The starting design was an antibody Fv modelled against an IclR family transcriptional regulator domain-containing protein from Leucobacter aridicollis. Its CDR-H1 lay along a target loop, while CDR-H3 and CDR-L2 met a helix.

Target sequence: MVTPIWSTGGGRALLWHRERTEILDLLAASSFIGVGGPNASRSPADVVDRLEQDRGTGYIEAVEEFEYGVVEIAAPVLVEGDAVAAVSAACHSTDTQARARLRTEVPRLAMHLGSIAGRPVVPAD

Starting heavy and light chains: VH: QVQLQQSGPELVRPGVSVKISCKGSGYRFRHYLIHWVKQSHAESLEWIGVINPYNGKTNYNQKFKDKATMTVDISSSTAYLELARLTSEDSAIYYCARSQVAPPPMEYWGQGTLVTVSS VL: DIVMTQTPKFLLVSAGDKVTITCKASQSIDEQLTWYQQKPGQSPKLLIYYAEDRFTGVPDRFTGSGYGTDFTFTISTVQAEDLAVYFCQQFYSDPYTFGGGTKVEIK

Co-folded model of the target and the binder:
Amino acid sequence: MVTPIWSTGGGRALLWHRERTEILDLLAASSFIGVGGPNASRSPADVVDRLEQDRGTGYIEAVEEFEYGVVEIAAPVLVEGDAVAAVSAACHSTDTQARARLRTEVPRLAMHLGSIAGRPVVPAD
Amino acid sequence: QVQLQQSGPELVRPGVSVKISCKGSGYRFRHYLIHWVKQSHAESLEWIGVINPYNGKTNYNQKFKDKATMTVDISSSTAYLELARLTSEDSAIYYCARSQVAPPPMEYWGQGTLVTVSS
Amino acid sequence: DIVMTQTPKFLLVSAGDKVTITCKASQSIDEQLTWYQQKPGQSPKLLIYYAEDRFTGVPDRFTGSGYGTDFTFTISTVQAEDLAVYFCQQFYSDPYTFGGGTKVEIK
């Protein structure tokens, strides 16, 4: 089964730095029919609208977007504002303690990885 | 490279207002928070507040709510701190600093702007 | 407001010494503590966040530890370039308060 980039929190985090029109163009030919869980995005505009809200909180909390009963917490790994990777973790939607912990730990790890990814690399011959 | 370039020193009389600028470069300005910090002397740092350039949302330290106003101009990648009705207690170095929206540790700092309120 | 009590206020040490600085929070802040270095005439620089995570480019001699209310910052082998004021700051709840600073001088 191929998982579309837009159907997961991690996939949406990879779009973090892209402009609205760019994301709409990237998703223009995508089919949203029969993909994801009960709260899945249903159009390219829906994906962008959600991402715009996520940018205000600094991470993605995707409640049942991929699968019933599952919450995914995701954050972009940022290097000067470009999302070069994503960190994500999932828990059961009713596990409030796990959700709270992941809201802290996922962005923490993403920041740490961004710090490592931004370090100068000595070129190999 | 990430750089926060602040406006130059200000020497002002009591009762006037001052507006300090902080221009960000080398990164996508609207995807990071801008914090403001007051340094009254070498061992006194106070957090003034934070603004999110993406949506303009602000969070102020209550001590500074009636003193400070934070704004941004996305088109110029510049954050502003306005200090009202200055007194000698406002004389300090003011820093801007960048953080991610989550988590909020302040990664990079501007060079500071000295504000001197003369009597 | 969460009060951050930083000790000692001042250290005079020799190059090669171990430096230990303590920061106490007036309530639990979990691990949400940051350490900054401010060299003379410079702005602060981020060294450590989340009590123990080193920021990019920070040398291994700088370490942090702690959870809850008691936090420790250590320079394992101090160098002349480490002359600075060191600050802790909590980011658990606003206002994000700083410690009073520790001035480290090298004799």

All structures and binding outcomes here were estimated by computation, and none was measured. Numbering is sequential along each chain. Binder residues are marked heavy or light, and unmarked residues are the target's.

Heavy Arg28 and heavy Tyr32 held the Glu80–Asp82 stretch, and heavy Tyr54 lay against Glu52 and Arg55. CDR-H3 covered Gly58, Pro107 and Met111, while light Glu52 and light Asp53 formed salt bridges with Arg108. Each mutant was built on and compared with the best design so far, the incumbent.

The first mutant had glutamate in place of heavy Arg28, aspartate in place of heavy Pro103 and alanine in place of light Thr56. For predicted binding, this was highly detrimental. The charge reversal removed the salt bridge to Asp82, and the backbone hydrogen bond to Glu80 went too. Alanine lost the hydrogen bonds to Ser115, and aspartate put a charge against nonpolar Pro107 and Met111.

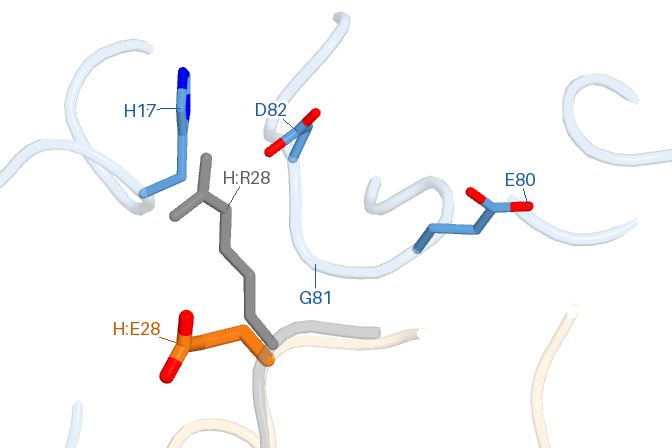
Glutamate in place of heavy Arg28 near target His17, Glu80 and Asp82, with the old side chain gray, the new one orange and target residues blue. Each close-up shows one of several predicted models, with close polar atoms joined by dashes; the description keeps to bonds found in a majority of the models.

Once threonine in place of heavy Arg30, leucine in place of heavy Gln100 and asparagine in place of heavy Ala102 were introduced, the modelled interaction weakened sharply. The latter positions had touched Met111, Gly58 and Pro107, but the mutant could not be placed reliably, leaving the cause unknown.

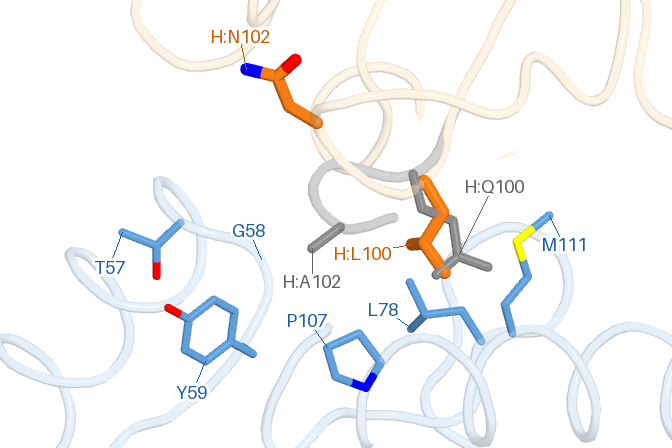
Heavy Leu100 and Asn102 laid onto the earlier pose, near target Gly58, Pro107 and Met111.

With arginine in place of heavy Tyr54, leucine in place of heavy Val101 and aspartate in place of heavy Pro103, the predicted association deteriorated greatly. The original residues had packed on Arg55, Gly58 and Met111, respectively. No trustworthy binding position emerged to show what had changed.

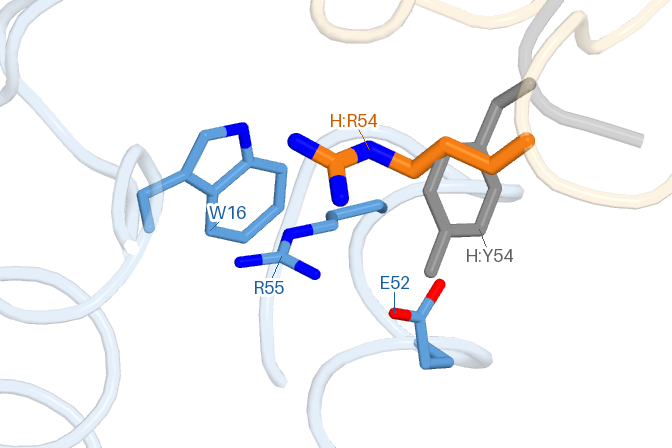
Arginine in place of heavy Tyr54, near target Glu52 and Arg55.

Introducing asparagine in place of heavy Ala102 and tyrosine in place of light Phe55 raised predicted binding. Asparagine kept alanine's contacts with Gly58 and Pro107, while tyrosine settled against Ser115, which phenylalanine had only grazed. A more polar ring may suit that serine, although neither substitution was tested alone. This became the incumbent.

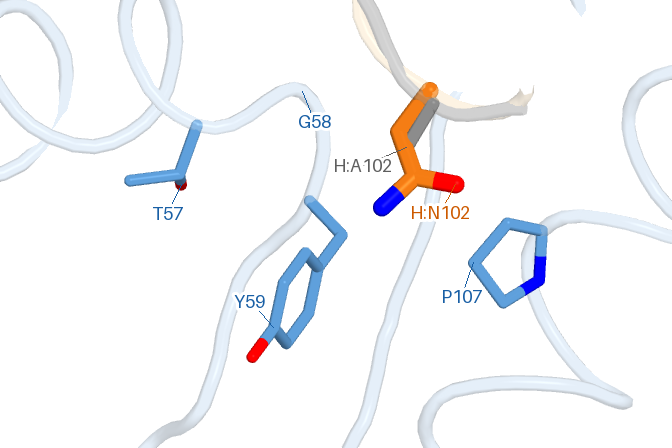
Asparagine in place of heavy Ala102, near target Gly58 and Pro107.

Histidine in place of heavy Tyr27, glutamine in place of heavy Arg30 and phenylalanine in place of heavy Tyr32 were together very detrimental to computed binding. Histidine traded packing on Glu80 for a hydrogen bond to Asp82, and glutamine reduced a salt bridge with Glu19 to a hydrogen bond. Phenylalanine, lacking the hydroxyl, lost the bond to the Gly81 backbone and also left Leu78, suggesting a looser grip on this loop.

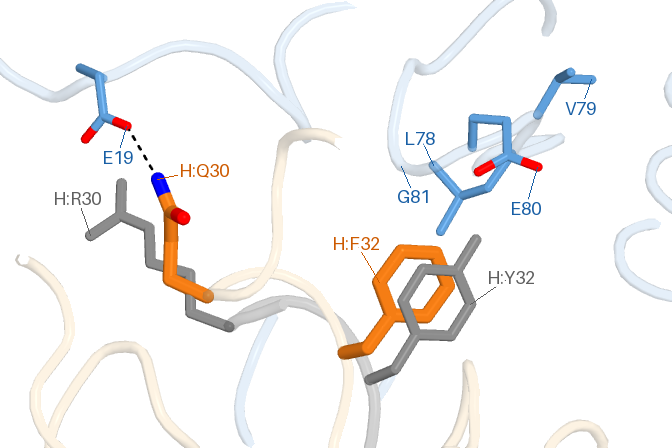
Heavy Phe32 and Gln30, near target Glu19, Leu78 and Gly81.

Once phenylalanine in place of heavy His31, glutamine in place of heavy Leu33 and glycine in place of heavy Tyr54 went in, the predicted interaction became much weaker. Phenylalanine reached His17 and Arg18, and glutamine bonded to the Arg55 backbone. Glycine, however, gave up tyrosine's hold on Glu52 and Arg55, and CDR-H1 slipped off Glu80, which probably outweighed the gains.

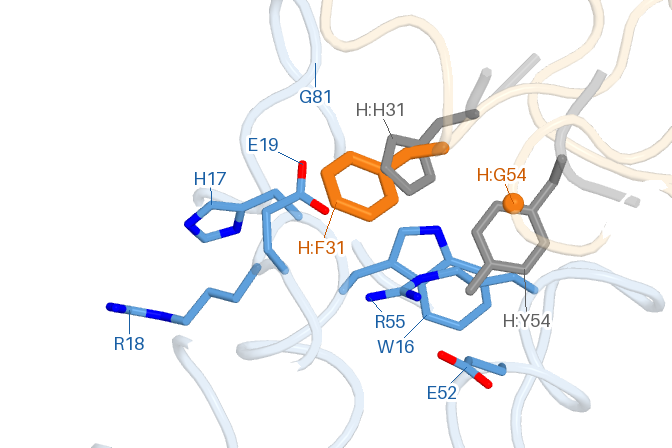
Heavy Phe31 and Gly54, near target His17, Arg18, Glu52 and Arg55.

With asparagine in place of heavy Tyr54, arginine in place of heavy Asn102 and aspartate in place of light Glu31, the modelled association deteriorated markedly. Asparagine retained only packing on Arg55, while arginine added contacts with Tyr59 and the Arg103 backbone. Aspartate paired with Arg108 but sat near the like-charged Glu105, and light Glu52 lost its own bridge to Arg108, so the new pairing looked like a mere exchange.

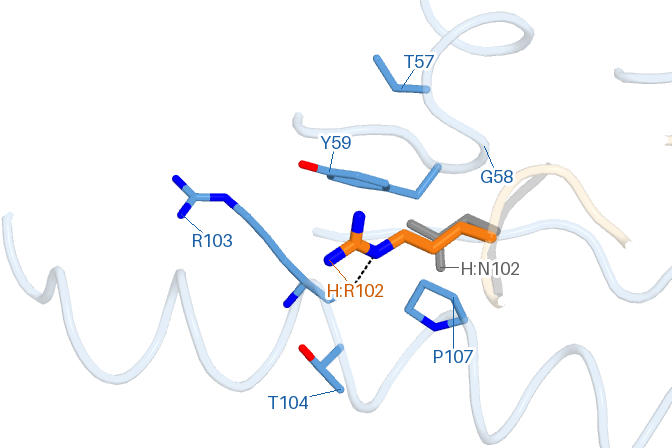
Arginine in place of heavy Asn102, near target Tyr59, Arg103 and Pro107.

Introducing phenylalanine in place of heavy Tyr32, proline in place of heavy Val101 and arginine in place of light Tyr50 lowered predicted binding steeply. The pose was too uncertain to read. Losing the hydroxyl near Gly81, constraining CDR-H3 or putting a positive charge where tyrosine had met Arg108 could each have contributed.

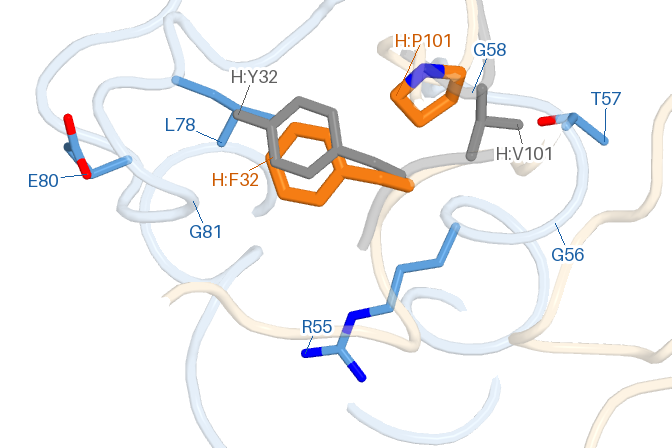
Heavy Phe32 and Pro101, near target Thr57, Gly58 and Gly81.

Threonine in place of heavy Arg30, glycine in place of heavy Val101 and aspartate in place of heavy Glu107 were jointly detrimental to predicted binding. Each shortened a side chain and cost contact: the Glu19 salt bridge, firm packing on Thr57 and Gly58, and packing on Met111, respectively. Heavy Arg28 also lost its backbone bond to Glu80.

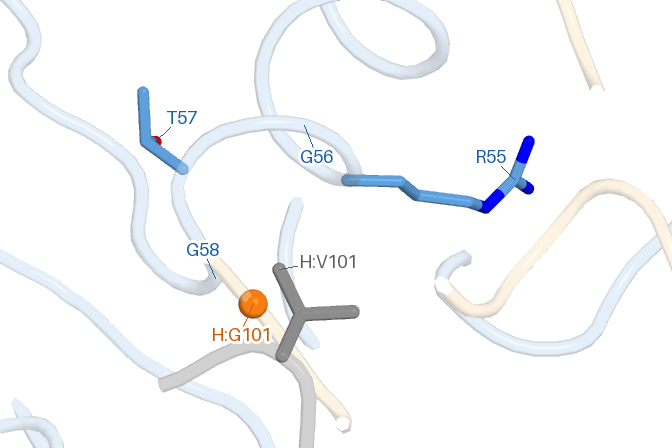
Glycine in place of heavy Val101, near target Thr57 and Gly58.

Once glutamine in place of heavy Leu33, arginine in place of heavy Tyr54 and proline in place of heavy Asn102 were introduced, the computed interaction weakened greatly. The binder shifted, with arginine bridging to Glu19 and proline moving from Gly58 and Pro107 to Arg55 and Gly56. Glutamine found no lasting partner. Proline may have reshaped CDR-H3, but its effect was not isolated.

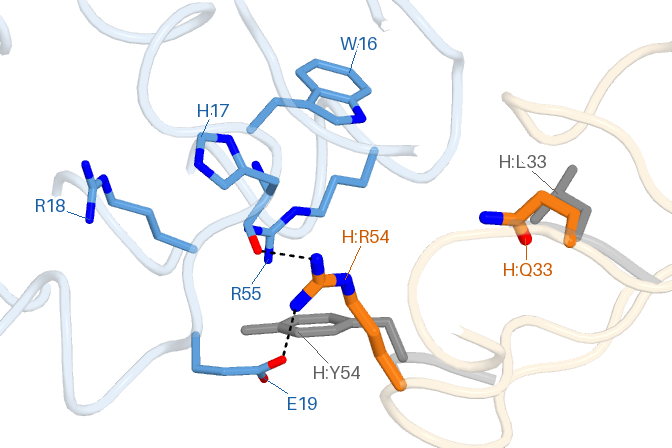
Heavy Arg54 and Gln33 near target His17, Glu19 and Arg55, with the old binder laid onto the new pose.

With histidine in place of heavy Tyr54, phenylalanine in place of light Tyr49 and isoleucine in place of light Thr56, the predicted association fell off sharply. Histidine hydrogen-bonded to Glu52 instead of Arg55, phenylalanine added His112 to its Met111 contact, and isoleucine extended from Ser115 to Ile116 and Arg119. These contacts did not explain the drop.

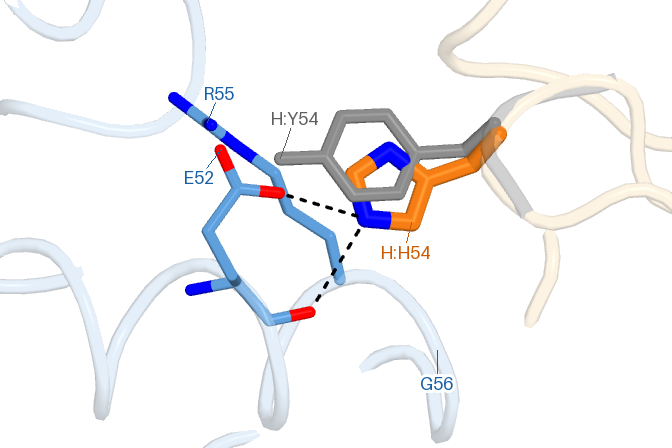
Histidine in place of heavy Tyr54, near target Glu52 and Arg55.

Introducing arginine in place of heavy Tyr54, leucine in place of heavy Gln100 and valine in place of heavy Pro105 raised modelled binding. Arginine formed a salt bridge with Glu52 and still packed on Arg55 despite their shared charge. Leucine reached Leu78 as well as Met111, and valine sat firmly on Met111, a plausible match of nonpolar surfaces. The arginine and leucine had each appeared in much poorer mutants, so their context evidently mattered. This became the incumbent.

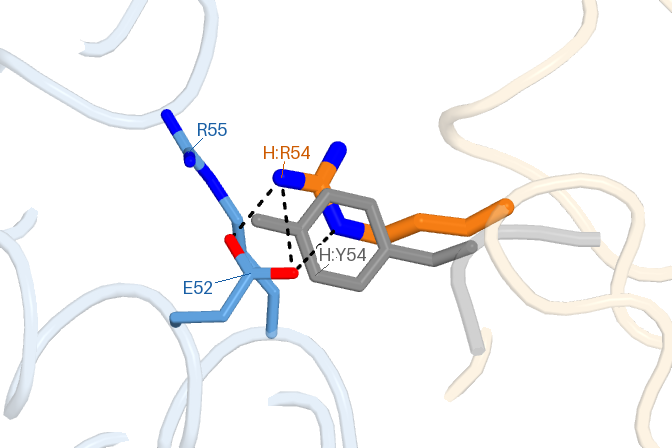
Arginine in place of heavy Tyr54, beside target Glu52 and Arg55.

Tyrosine in place of heavy Gly26, valine in place of heavy Asn102 and tyrosine in place of light Asp53 were detrimental to predicted binding. Heavy Tyr26 found no steady contact, and CDR-H1 lost contacts with Glu80. Valine gained Tyr59 but lacked the hydrogen bond that asparagine made to the Thr57 backbone in the incumbent. Light Tyr53 exchanged the Arg108 salt bridge for packing on Arg108 and His112, perhaps a poor trade.

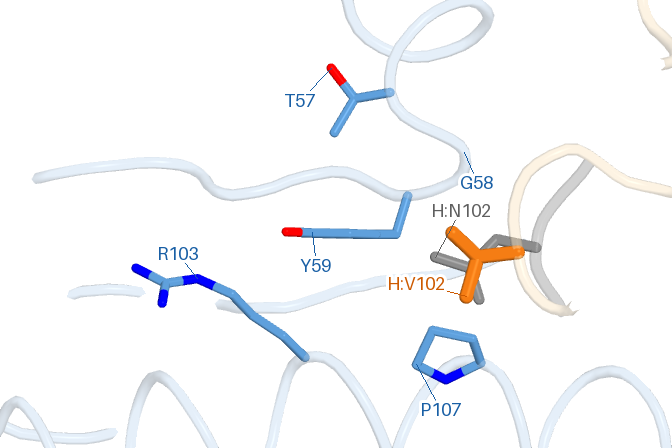
Valine in place of heavy Asn102, near target Thr57, Tyr59 and Pro107.

Once threonine in place of heavy Arg30, isoleucine in place of heavy His31 and arginine in place of light Gln32 were introduced, the predicted interaction strengthened. Isoleucine kept Trp16 and His17 and added Leu78 and Gly81, apparently suiting this partly hydrophobic patch, although heavy Leu100 left Leu78. The longer arginine hydrogen-bonded to Thr104, which glutamine had only brushed. Threonine gave up the Glu19 salt bridge, which thus seemed dispensable. This became the incumbent.

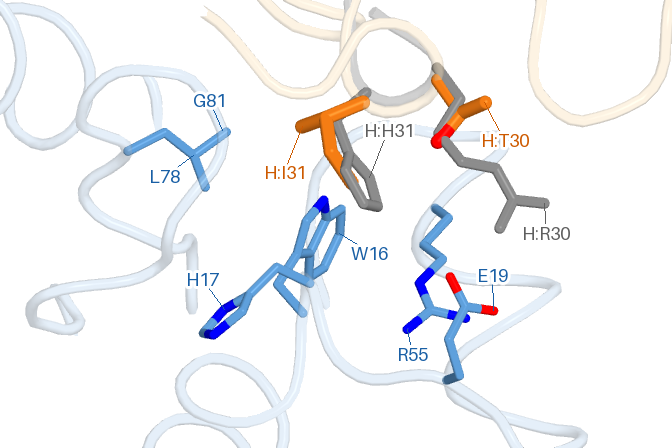
Heavy Ile31 and Thr30, near target Trp16, His17, Glu19 and Leu78.

With histidine in place of heavy Gly26 and aspartate in place of heavy Asn52, the modelled association seemed to hold. Both sat at the rim: histidine skimmed Glu80 as glycine had, and aspartate lost only a faint contact with Arg55. The incumbent stayed.

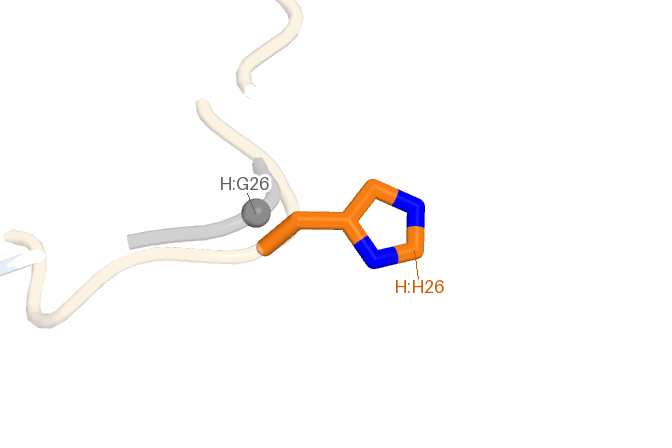
Histidine in place of heavy Gly26, with no target residue close enough to draw.

Introducing tyrosine in place of heavy Asn102 and aspartate in place of light Arg32 lowered predicted binding severely. Tyrosine left Gly58 for Thr104 while keeping Pro107, perhaps being too bulky for the original spot. The short, acidic aspartate lost arginine's hold on Thr104.

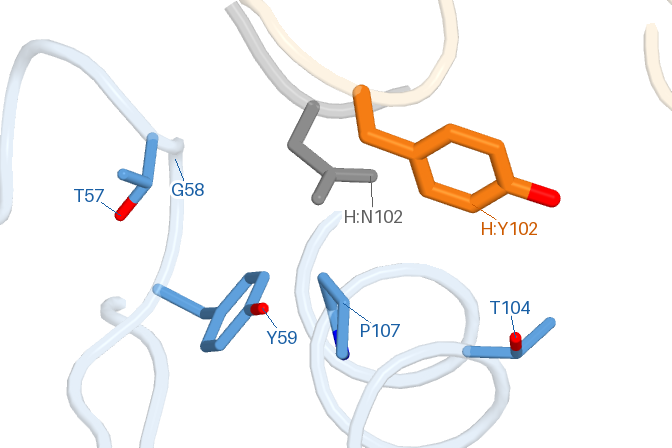
Tyrosine in place of heavy Asn102, near target Gly58, Thr104 and Pro107.

Valine in place of heavy Ile31, phenylalanine in place of heavy Met106 and glutamine in place of light Arg32 were together about neutral for predicted binding. Valine kept Leu78 and Gly81 but not Trp16 or His17, phenylalanine stayed clear of the target, and glutamine only brushed Thr104. The lost contacts therefore appeared inessential, and the incumbent stayed.

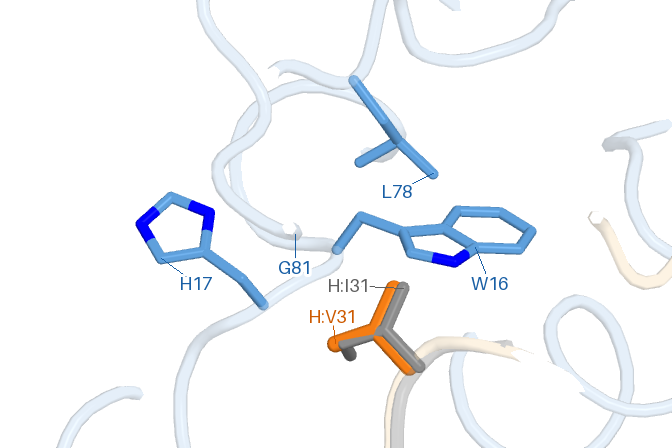
Valine in place of heavy Ile31, near target Trp16, His17, Leu78 and Gly81.

The best design overall carried heavy Thr30, Ile31, Arg54, Leu100, Asn102 and Val105, with light Arg32 and Tyr55. It was predicted to bind far better than the start, through a confidently modelled interface.

Final sequences: VH: QVQLQQSGPELVRPGVSVKISCKGSGYRFTIYLIHWVKQSHAESLEWIGVINPRNGKTNYNQKFKDKATMTVDISSSTAYLELARLTSEDSAIYYCARSLVNPPVMEYWGQGTLVTVSS VL: DIVMTQTPKFLLVSAGDKVTITCKASQSIDERLTWYQQKPGQSPKLLIYYAEDRYTGVPDRFTGSGYGTDFTFTISTVQAEDLAVYFCQQFYSDPYTFGGGTKVEIK

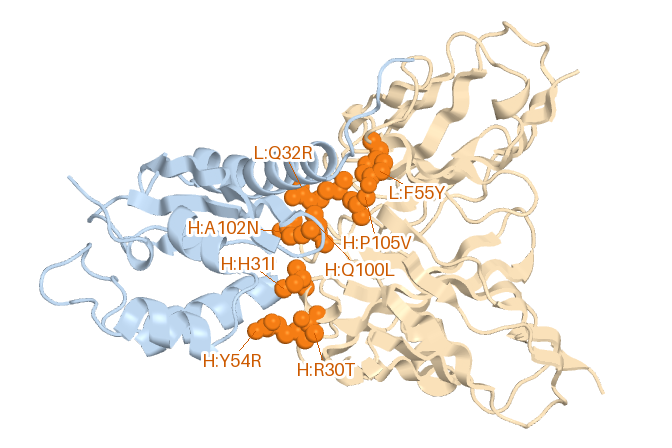
The final complex, with the target pale blue, the binder pale orange and side chains differing from the start as orange spheres.

Since substitutions always came in groups, the preferences for this target were inferred rather than isolated. The predictions favored keeping heavy Tyr27, Arg28 and Tyr32 on the Glu80–Asp82 stretch, with a branched aliphatic residue at heavy 31 against Leu78. They favored nonpolar heavy Leu100, Pro103 and Val105 around Met111, with heavy Val101 and a compact heavy Asn102 over Gly58. Heavy Arg54 suited Glu52 when paired with that more hydrophobic CDR-H3. On the light chain, they favored acids at 52 and 53 facing Arg108, and tyrosine at 55 and threonine at 56 beside Ser115.

The predictions disfavored combinations that put acids at heavy 28, heavy 103 or light 32, removed the heavy Tyr32 hydroxyl, shrank heavy 54, or placed bulk at heavy 102 or proline at heavy 101 or 102. Extra contacts elsewhere did not rescue any mutant that had lost the backbone hydrogen bond between heavy Arg28 and the target's Glu80.